Side-chain replacements in a nanobody against a DUF6054 family protein

The target is a DUF6054 family protein from Carnobacterium.

Target sequence: MAHFTKTITADYNEILNMLDTTIRNFGVSVKLVAENAVTVEKVEVTTRVYEKLFLRSSSYASISLTVIGNQEEVIISAIGAAGGEGLLNISWGAEKNFVTRLEKALIDQGF

Starting nanobody sequence: QVQLQESGGGLVQAGGSLRLSCAASGNISSIKRMGWYRQAPGKEREFVAAIYGNGNTNYADSVKGRFTISRDNAKNTVYLQMNSLKPEDTAVYYCASNAGEYWGQGTQVTVSS

Here is the predicted structure of the unmutated complex.
Amino acid sequence: MAHFTKTITADYNEILNMLDTTIRNFGVSVKLVAENAVTVEKVEVTTRVYEKLFLRSSSYASISLTVIGNQEEVIISAIGAAGGEGLLNISWGAEKNFVTRLEKALIDQGF
Amino acid sequence: QVQLQESGGGLVQAGGSLRLSCAASGNISSIKRMGWYRQAPGKEREFVAAIYGNGNTNYADSVKGRFTISRDNAKNTVYLQMNSLKPEDTAVYYCASNAGEYWGQGTQVTVSS
Repeated sequence: MAHFTKTITADYNEILNMLDTTIRNFGVSVKLVAENAVTVEKVEVTTRVYEKLFLRSSSYASISLTVIGNQEEVIISAIGAAGGEGLLNISWGAEKNFVTRLEKALIDQGF
Repeated sequence: QVQLQESGGGLVQAGGSLRLSCAASGNISSIKRMGWYRQAPGKEREFVAAIYGNGNTNYADSVKGRFTISRDNAKNTVYLQMNSLKPEDTAVYYCASNAGEYWGQGTQVTVSS
């Protein structure tokens, strides 16, 4: 299973913008394919789904990103999944790689 | 084991400029991201600006275009250049490392009309 959860002291909007930039920089085939946002009480929740296409194997990996928080505390939840045309499967860790790259990028940026 | 010290705050008239500094000392090899936050009396602390390990920057909408964050790695110091200051910028400004593990004591910025 490919996922991580991280809680940090940071601003919600700062983290949303930073994550979007970071994920899009993983490659030109990375696209934001879905987004939803809600507010419960004073806590904001944004969910974004990004996909990366692997043309060589006609497959894709996705990351479902959920960012929860306010101006002081933010929870980052990332869940990876993989698939292909029909049932062509590149489950050799494509989704794990996507999530691991994001987690490493957070560490490298200071999170 | 990491100490952050802000300086450069003070009293300034609206439209003026100030440059804040955040000097880091101690076991600083793990510091990659530095951020500025501010808190006005009776309000919650809010994000102002950040500079990340890869050199990218991020700004709150309320300060974008007026404030600039920069870093001098040789001096282990991060700067916040604040231009076109407004009374609404009056606050205690804090710097923080990475994911908020270490915080400075704050420096007061007061912008008079």

All structures and all gains or losses in binding described here are computed predictions, and none has been checked by experiment.

The first candidate changes Arg33 to Lys in the binder's CDR1 loop (numbering is sequential along each chain). Predicted affinity decreases. Neither version settles into a reliable position on the target, so contacts cannot explain the difference. The starting design remains the reference, the best design so far, on which each new candidate is built.

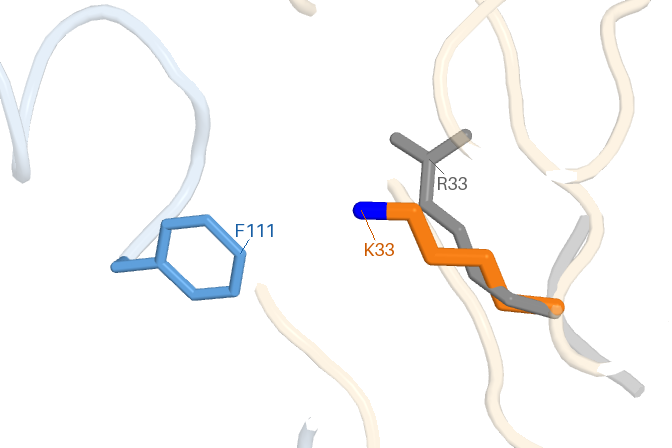
Arg33 to Lys near target Phe111, with the old binder overlaid on the new pose, the old side chain gray, the new one orange and the target blue. Dashes in these pictures mark polar contacts in a single prediction; the text goes by what most predictions agree on, which may be fewer bonds.

Changing Gly100 to His in CDR3 is predicted to improve binding greatly. The nanobody now has a credible placement, with His100 resting against target Thr9 and Ala10 and hydrogen bonding to target Glu72. The imidazole ring offers a packing surface and polar atoms that glycine lacks, and it may also make the loop less flexible. This candidate becomes the reference.

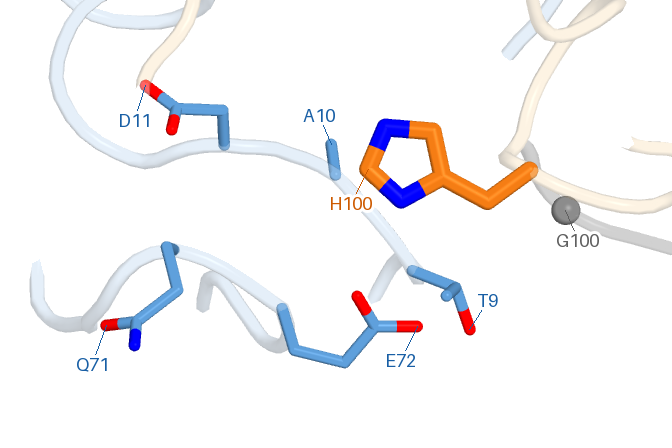
Gly100 to His, with target Thr9, Ala10 and Glu72.

In CDR2, Tyr52 to Leu is expected to reduce affinity sharply. The tyrosine hydrogen bonds to target Glu14 and lies against target Met18, Gln109 and Phe111, whereas the leucine version has no dependable binding mode. Leucine is hydrophobic, but it lacks the ring and hydroxyl that appear to suit this partly polar patch.

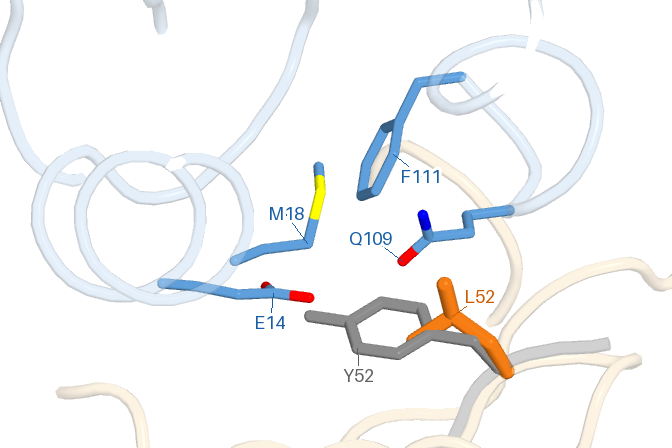
Tyr52 to Leu, overlaid on the reference pose beside target Glu14, Met18, Gln109 and Phe111.

The next candidate combines Arg33 to Ala with Asn98 to Leu in CDR3. Predicted affinity decreases steeply. In the reference, Arg33 forms a salt bridge with target Glu14 and leans on target Phe111, while Asn98 meets target Gly110. The candidate cannot be placed with confidence. Losing the charge pair is a plausible cause, although the two replacements are not separated here.

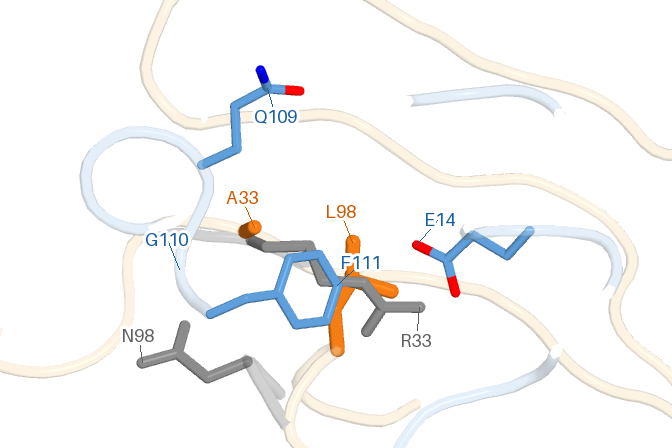
Arg33 to Ala and Asn98 to Leu, overlaid near target Glu14, Gly110 and Phe111.

Changing Tyr52 to Ala is predicted to impair binding severely, and the position of the nanobody becomes uncertain. A methyl group cannot hydrogen bond to target Glu14, and it is probably too small to cover target Met18, Gln109 and Phe111 as the ring does.

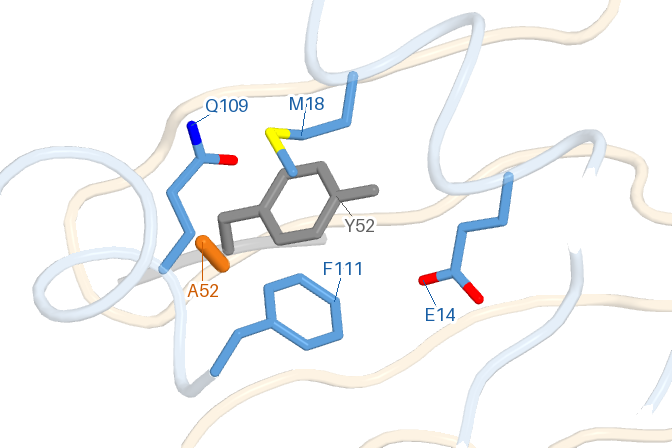
Tyr52 to Ala, with target Glu14, Met18, Gln109 and Phe111.

With Asn58 to His in CDR2, predicted affinity decreases by a large margin. Asparagine hydrogen bonds to the backbone of target Glu14. Histidine instead sits against target Asn17 and Met18, and binder Ala50 gains contact with target Glu14. The added packing apparently does not make up for a small amide placed to meet the backbone of this helix.

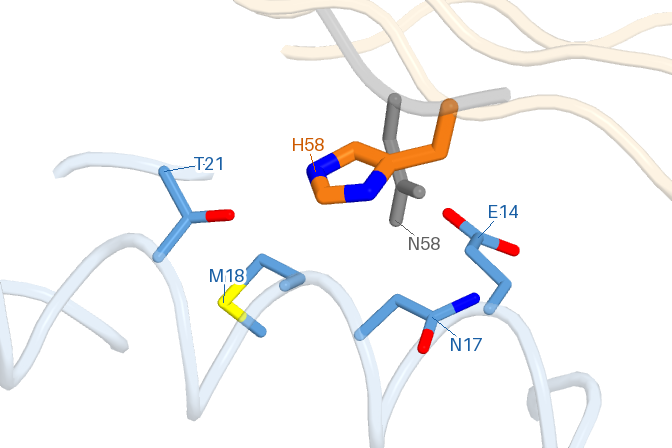
Asn58 to His, with target Glu14, Asn17 and Met18.

In CDR1, Lys32 to Val is expected to reduce affinity greatly. Lysine hydrogen bonds to the backbone of target Ile107 and lies along target Gly110, but with valine no convincing complex emerges. Backbone carbonyls near the end of a helix are good partners for an amino group, which a short, branched hydrocarbon cannot supply.

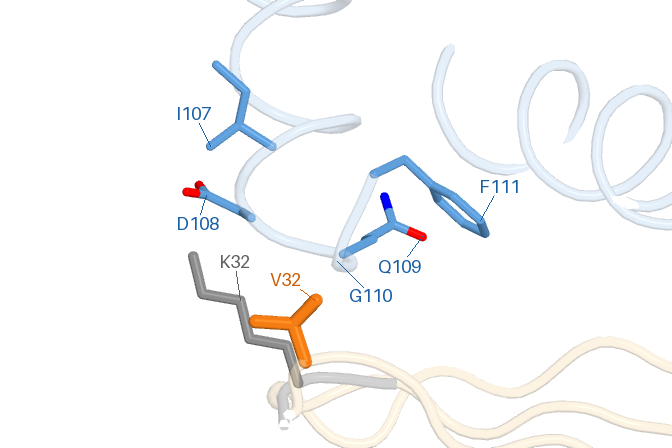
Lys32 to Val, overlaid on the reference pose near target Ile107 and Gly110.

Changing Tyr52 to Phe is predicted to impair binding strongly. The ring that covers target Met18, Gln109 and Phe111 is still available, yet the nanobody loses its well-defined placement. Because only the hydroxyl is removed, the hydrogen bond to target Glu14 is the likely missing piece, which also fits the leucine and alanine results.

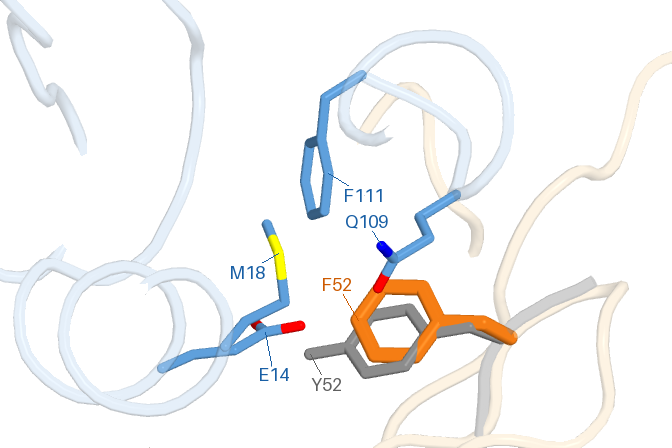
Tyr52 to Phe, overlaid near target Glu14, Met18, Gln109 and Phe111.

Another candidate pairs Asn98 to Asp with His100 to Arg. Predicted affinity decreases. Asp98 loses steady contact with target Gly110. Arg100 keeps target Ala10 but leaves Thr9, and it forms a salt bridge with target Glu72 and a hydrogen bond to the backbone of target Gln71. CDR2 also gains hydrogen bonds to target Asp108 and Gln109. The lost packing, or a new carboxylate near an acidic surface, may outweigh these additions.

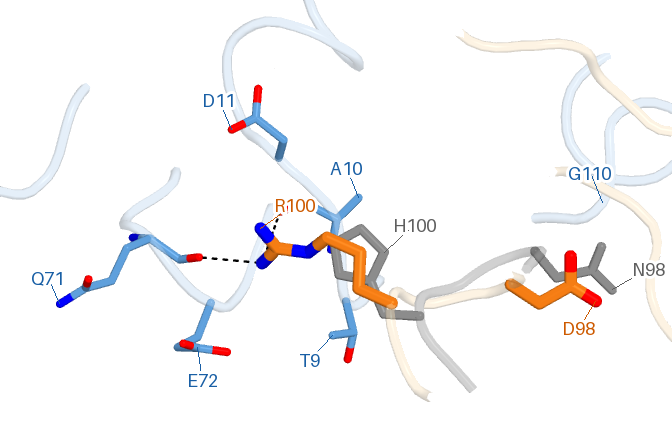
Asn98 to Asp and His100 to Arg, with target Ala10, Gln71, Glu72 and Gly110.

Together, Tyr52 to Leu and Gly53 to Tyr are expected to reduce affinity markedly. Gly53 only grazes target Asp108 in the reference, and the candidate has no trustworthy placement. Leu52 alone already carries a large predicted penalty, so a tyrosine one position along does not seem to restore the hydrogen bond to target Glu14 or the packing around it.

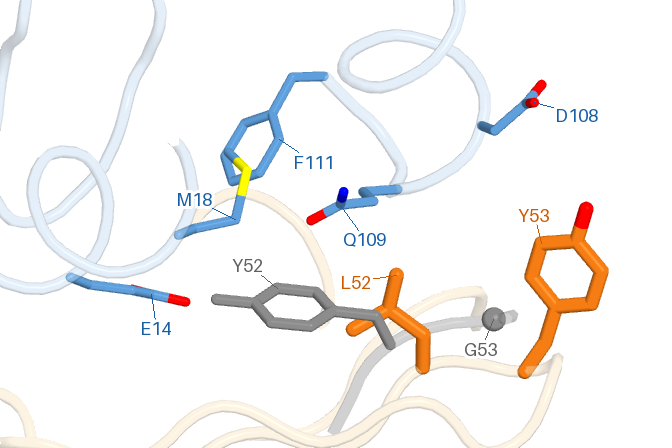
Tyr52 to Leu and Gly53 to Tyr, with target Glu14, Met18, Asp108 and Gln109.

Combining Tyr59 to Phe in CDR2 with Asn98 to Arg is predicted to impair binding greatly. Either ring at position 59 just brushes target Asn17. Arg98 gives up target Gly110 for a glancing contact with target Thr9, while binder Arg45 and Gly53 gain backbone hydrogen bonds to target Gln71 and Gln109, respectively. Arginine may be too long for the asparagine's site, but either replacement could contribute.

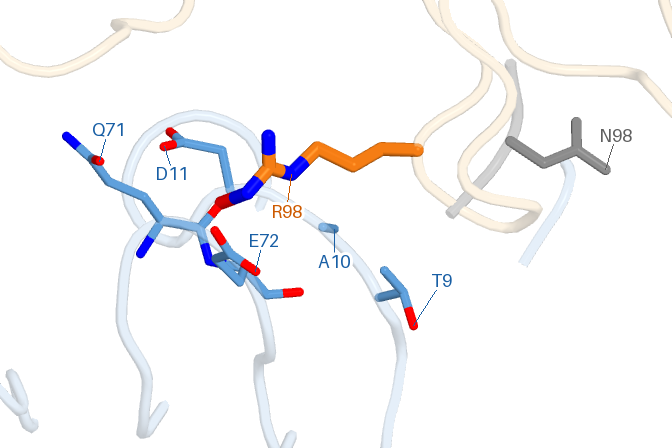
Asn98 to Arg, with the old binder overlaid on the new pose near target Thr9, Gln71 and Glu72.

Changing Lys32 to Arg decreases predicted affinity. Arginine stays against target Gly110, but its hydrogen bond goes to the backbone of that residue instead of Ile107. Binder Arg33 also engages target Gly110 and loses its salt bridge with target Glu14, while binder Gly53 gains a backbone hydrogen bond to target Gln109. Even a replacement that preserves charge can disturb a neighbour, which may be the cost here.

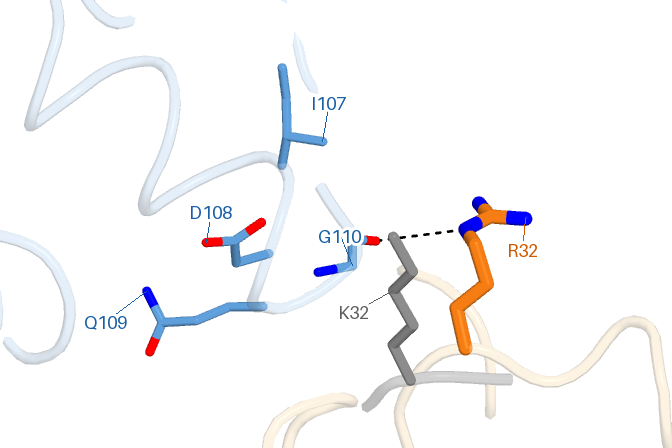
Lys32 to Arg, with target Ile107, Gln109 and Gly110.

With Met34 to Ile in CDR1 and His100 to Arg, predicted affinity is essentially unchanged. Neither residue at position 34 holds a contact with the target. Arg100 retains packing against target Thr9 and Ala10, forms a salt bridge with target Glu72 and hydrogen bonds to the backbone of target Gln71 and Glu72. Binder Ala99 gains a backbone hydrogen bond to target Gly110, while binder Tyr52 loses touch with target Phe111. The extra polar contacts bring no net predicted benefit, and the reference stays.

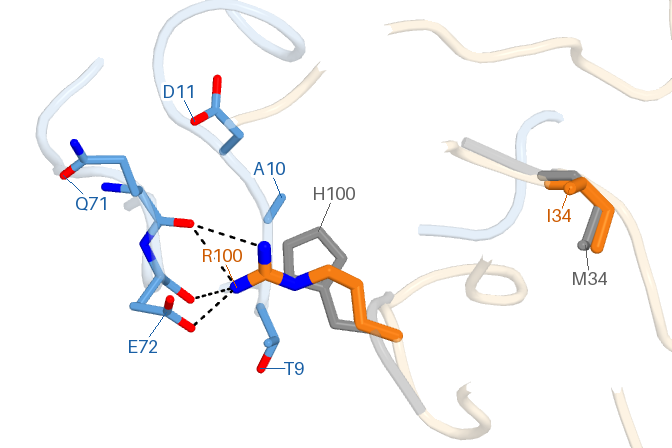
Met34 to Ile and His100 to Arg, with target Thr9, Ala10, Gln71 and Glu72.

Pairing Ser29 to Asp with Met34 to Ile, both in CDR1, is expected to enhance affinity. Neither position has a lasting target contact before or after. Elsewhere, the backbone of binder Phe47 gains a hydrogen bond to target Asp11, and binder Asn58 and the Tyr59 backbone gain hydrogen bonds to target Asn17. Binder Tyr52 loses contact with target Phe111. The effect seems indirect, perhaps through loop shape, and cannot be assigned to either replacement alone. Both join His100 in the new reference.

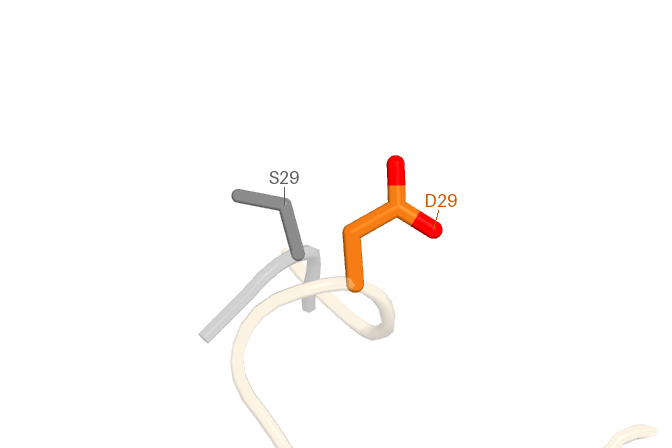
Ser29 to Asp, with no target residue close enough to be drawn.

On this reference, Lys32 to Tyr with Tyr59 to Asp is predicted to impair binding severely. Lys32 had rested on target Gly110 and the Tyr59 backbone had bonded to target Asn17, but the candidate finds no reliable orientation. Both replacements make the binder more negative, which may suit this acidic site poorly.

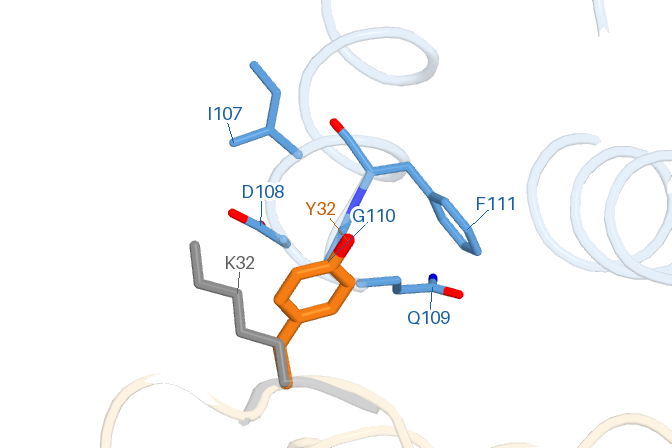
Lys32 to Tyr, overlaid on the reference pose near target Asp108 and Gly110.

For Lys32 to Asn with Asn98 to Leu, predicted affinity decreases sharply. Asn32 only skims target Gln109 and Gly110, whereas Leu98 turns light contact with target Gly110 and Phe111 into real packing. Binder Tyr52 regains target Phe111, and binder Glu44 gains a hydrogen bond to target Gln71. However, the hydrogen bonds from binder Phe47 to target Asp11 and from binder Asn58 to target Asn17 disappear. A closer fit on one side may come at the expense of the other.

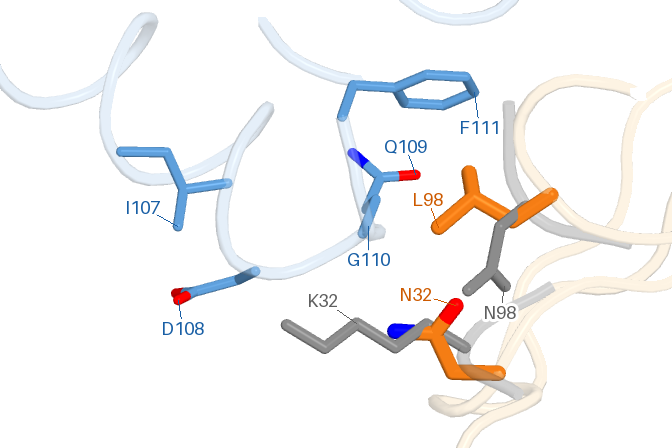
Lys32 to Asn and Asn98 to Leu, with target Gln109, Gly110 and Phe111.

Changing Lys32 to Thr along with Ala99 to Tyr in CDR3 is expected to reduce affinity greatly. The original residues lie against target Gly110 and Thr9, respectively, and the modelled complex becomes unreliable without them. Threonine may lack the reach of lysine, and tyrosine may crowd a space that fits a methyl group.

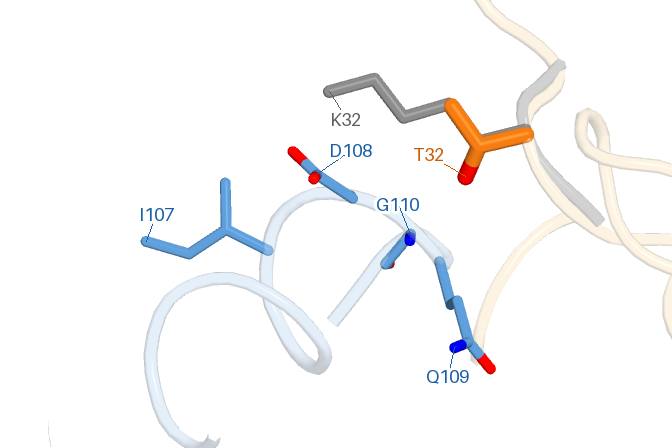
Lys32 to Thr, overlaid near target Ile107, Gln109 and Gly110.

A candidate carrying Lys32 to Arg and Arg33 to Tyr is predicted to impair binding strongly, and its placement is uncertain. Tyrosine could in principle lie against target Phe111, but it cannot reproduce the salt bridge from Arg33 to target Glu14. That loss may add to the cost seen for Arg32 on the earlier reference.

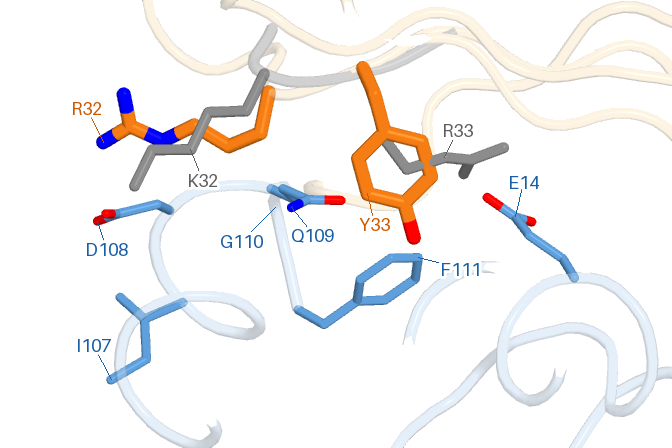
Lys32 to Arg and Arg33 to Tyr, overlaid near target Glu14, Gly110 and Phe111.

The best design overall carries Ser29 to Asp, Met34 to Ile and Gly100 to His. It is predicted to bind far better than the starting nanobody, with moderate confidence in the modelled interface.

Final sequence: QVQLQESGGGLVQAGGSLRLSCAASGNIDSIKRIGWYRQAPGKEREFVAAIYGNGNTNYADSVKGRFTISRDNAKNTVYLQMNSLKPEDTAVYYCASNAHEYWGQGTQVTVSS

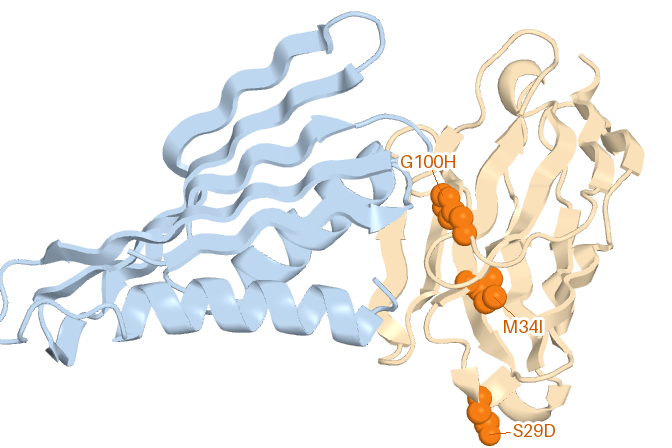
The whole final complex, with the target pale blue, the binder pale orange and the replaced side chains Asp29, Ile34 and His100 as orange spheres.

Against this target, the predictions favor a binder that surrounds target Glu14 with polar partners. Binder Arg33 supplies a salt bridge while resting on target Phe111, Tyr52 and framework Tyr37 supply hydrogen bonds, and the small amide of Asn58 reaches the Glu14 backbone and target Asn17. Position 52 appears to need a full tyrosine, whose ring also covers target Met18 and Gln109.

At target Thr9 and Ala10, the predictions favor a substantial polar side chain at binder position 100 over glycine. Histidine gives the largest predicted gain, and arginine is comparable when paired with Ile34. Lysine is the preferred residue among those tried at position 32, beside target Gly110, and Asp29 with Ile34 seems to help from outside the interface. In the framework, Glu44 and Arg45 form salt bridges with target Lys42 and Glu72, and Phe47 lies over target Asp11 and Glu14, though no replacement tests these roles.

The predictions disfavor removing the Tyr52 hydroxyl, replacing Lys32 or Arg33, and putting histidine at position 58. Every candidate that alters Asn98, Tyr59 or Ala99 also loses predicted affinity, but always alongside a second replacement. New contacts are rarely expected to pay off here when they displace the existing hydrogen bonds and salt bridge around target Glu14.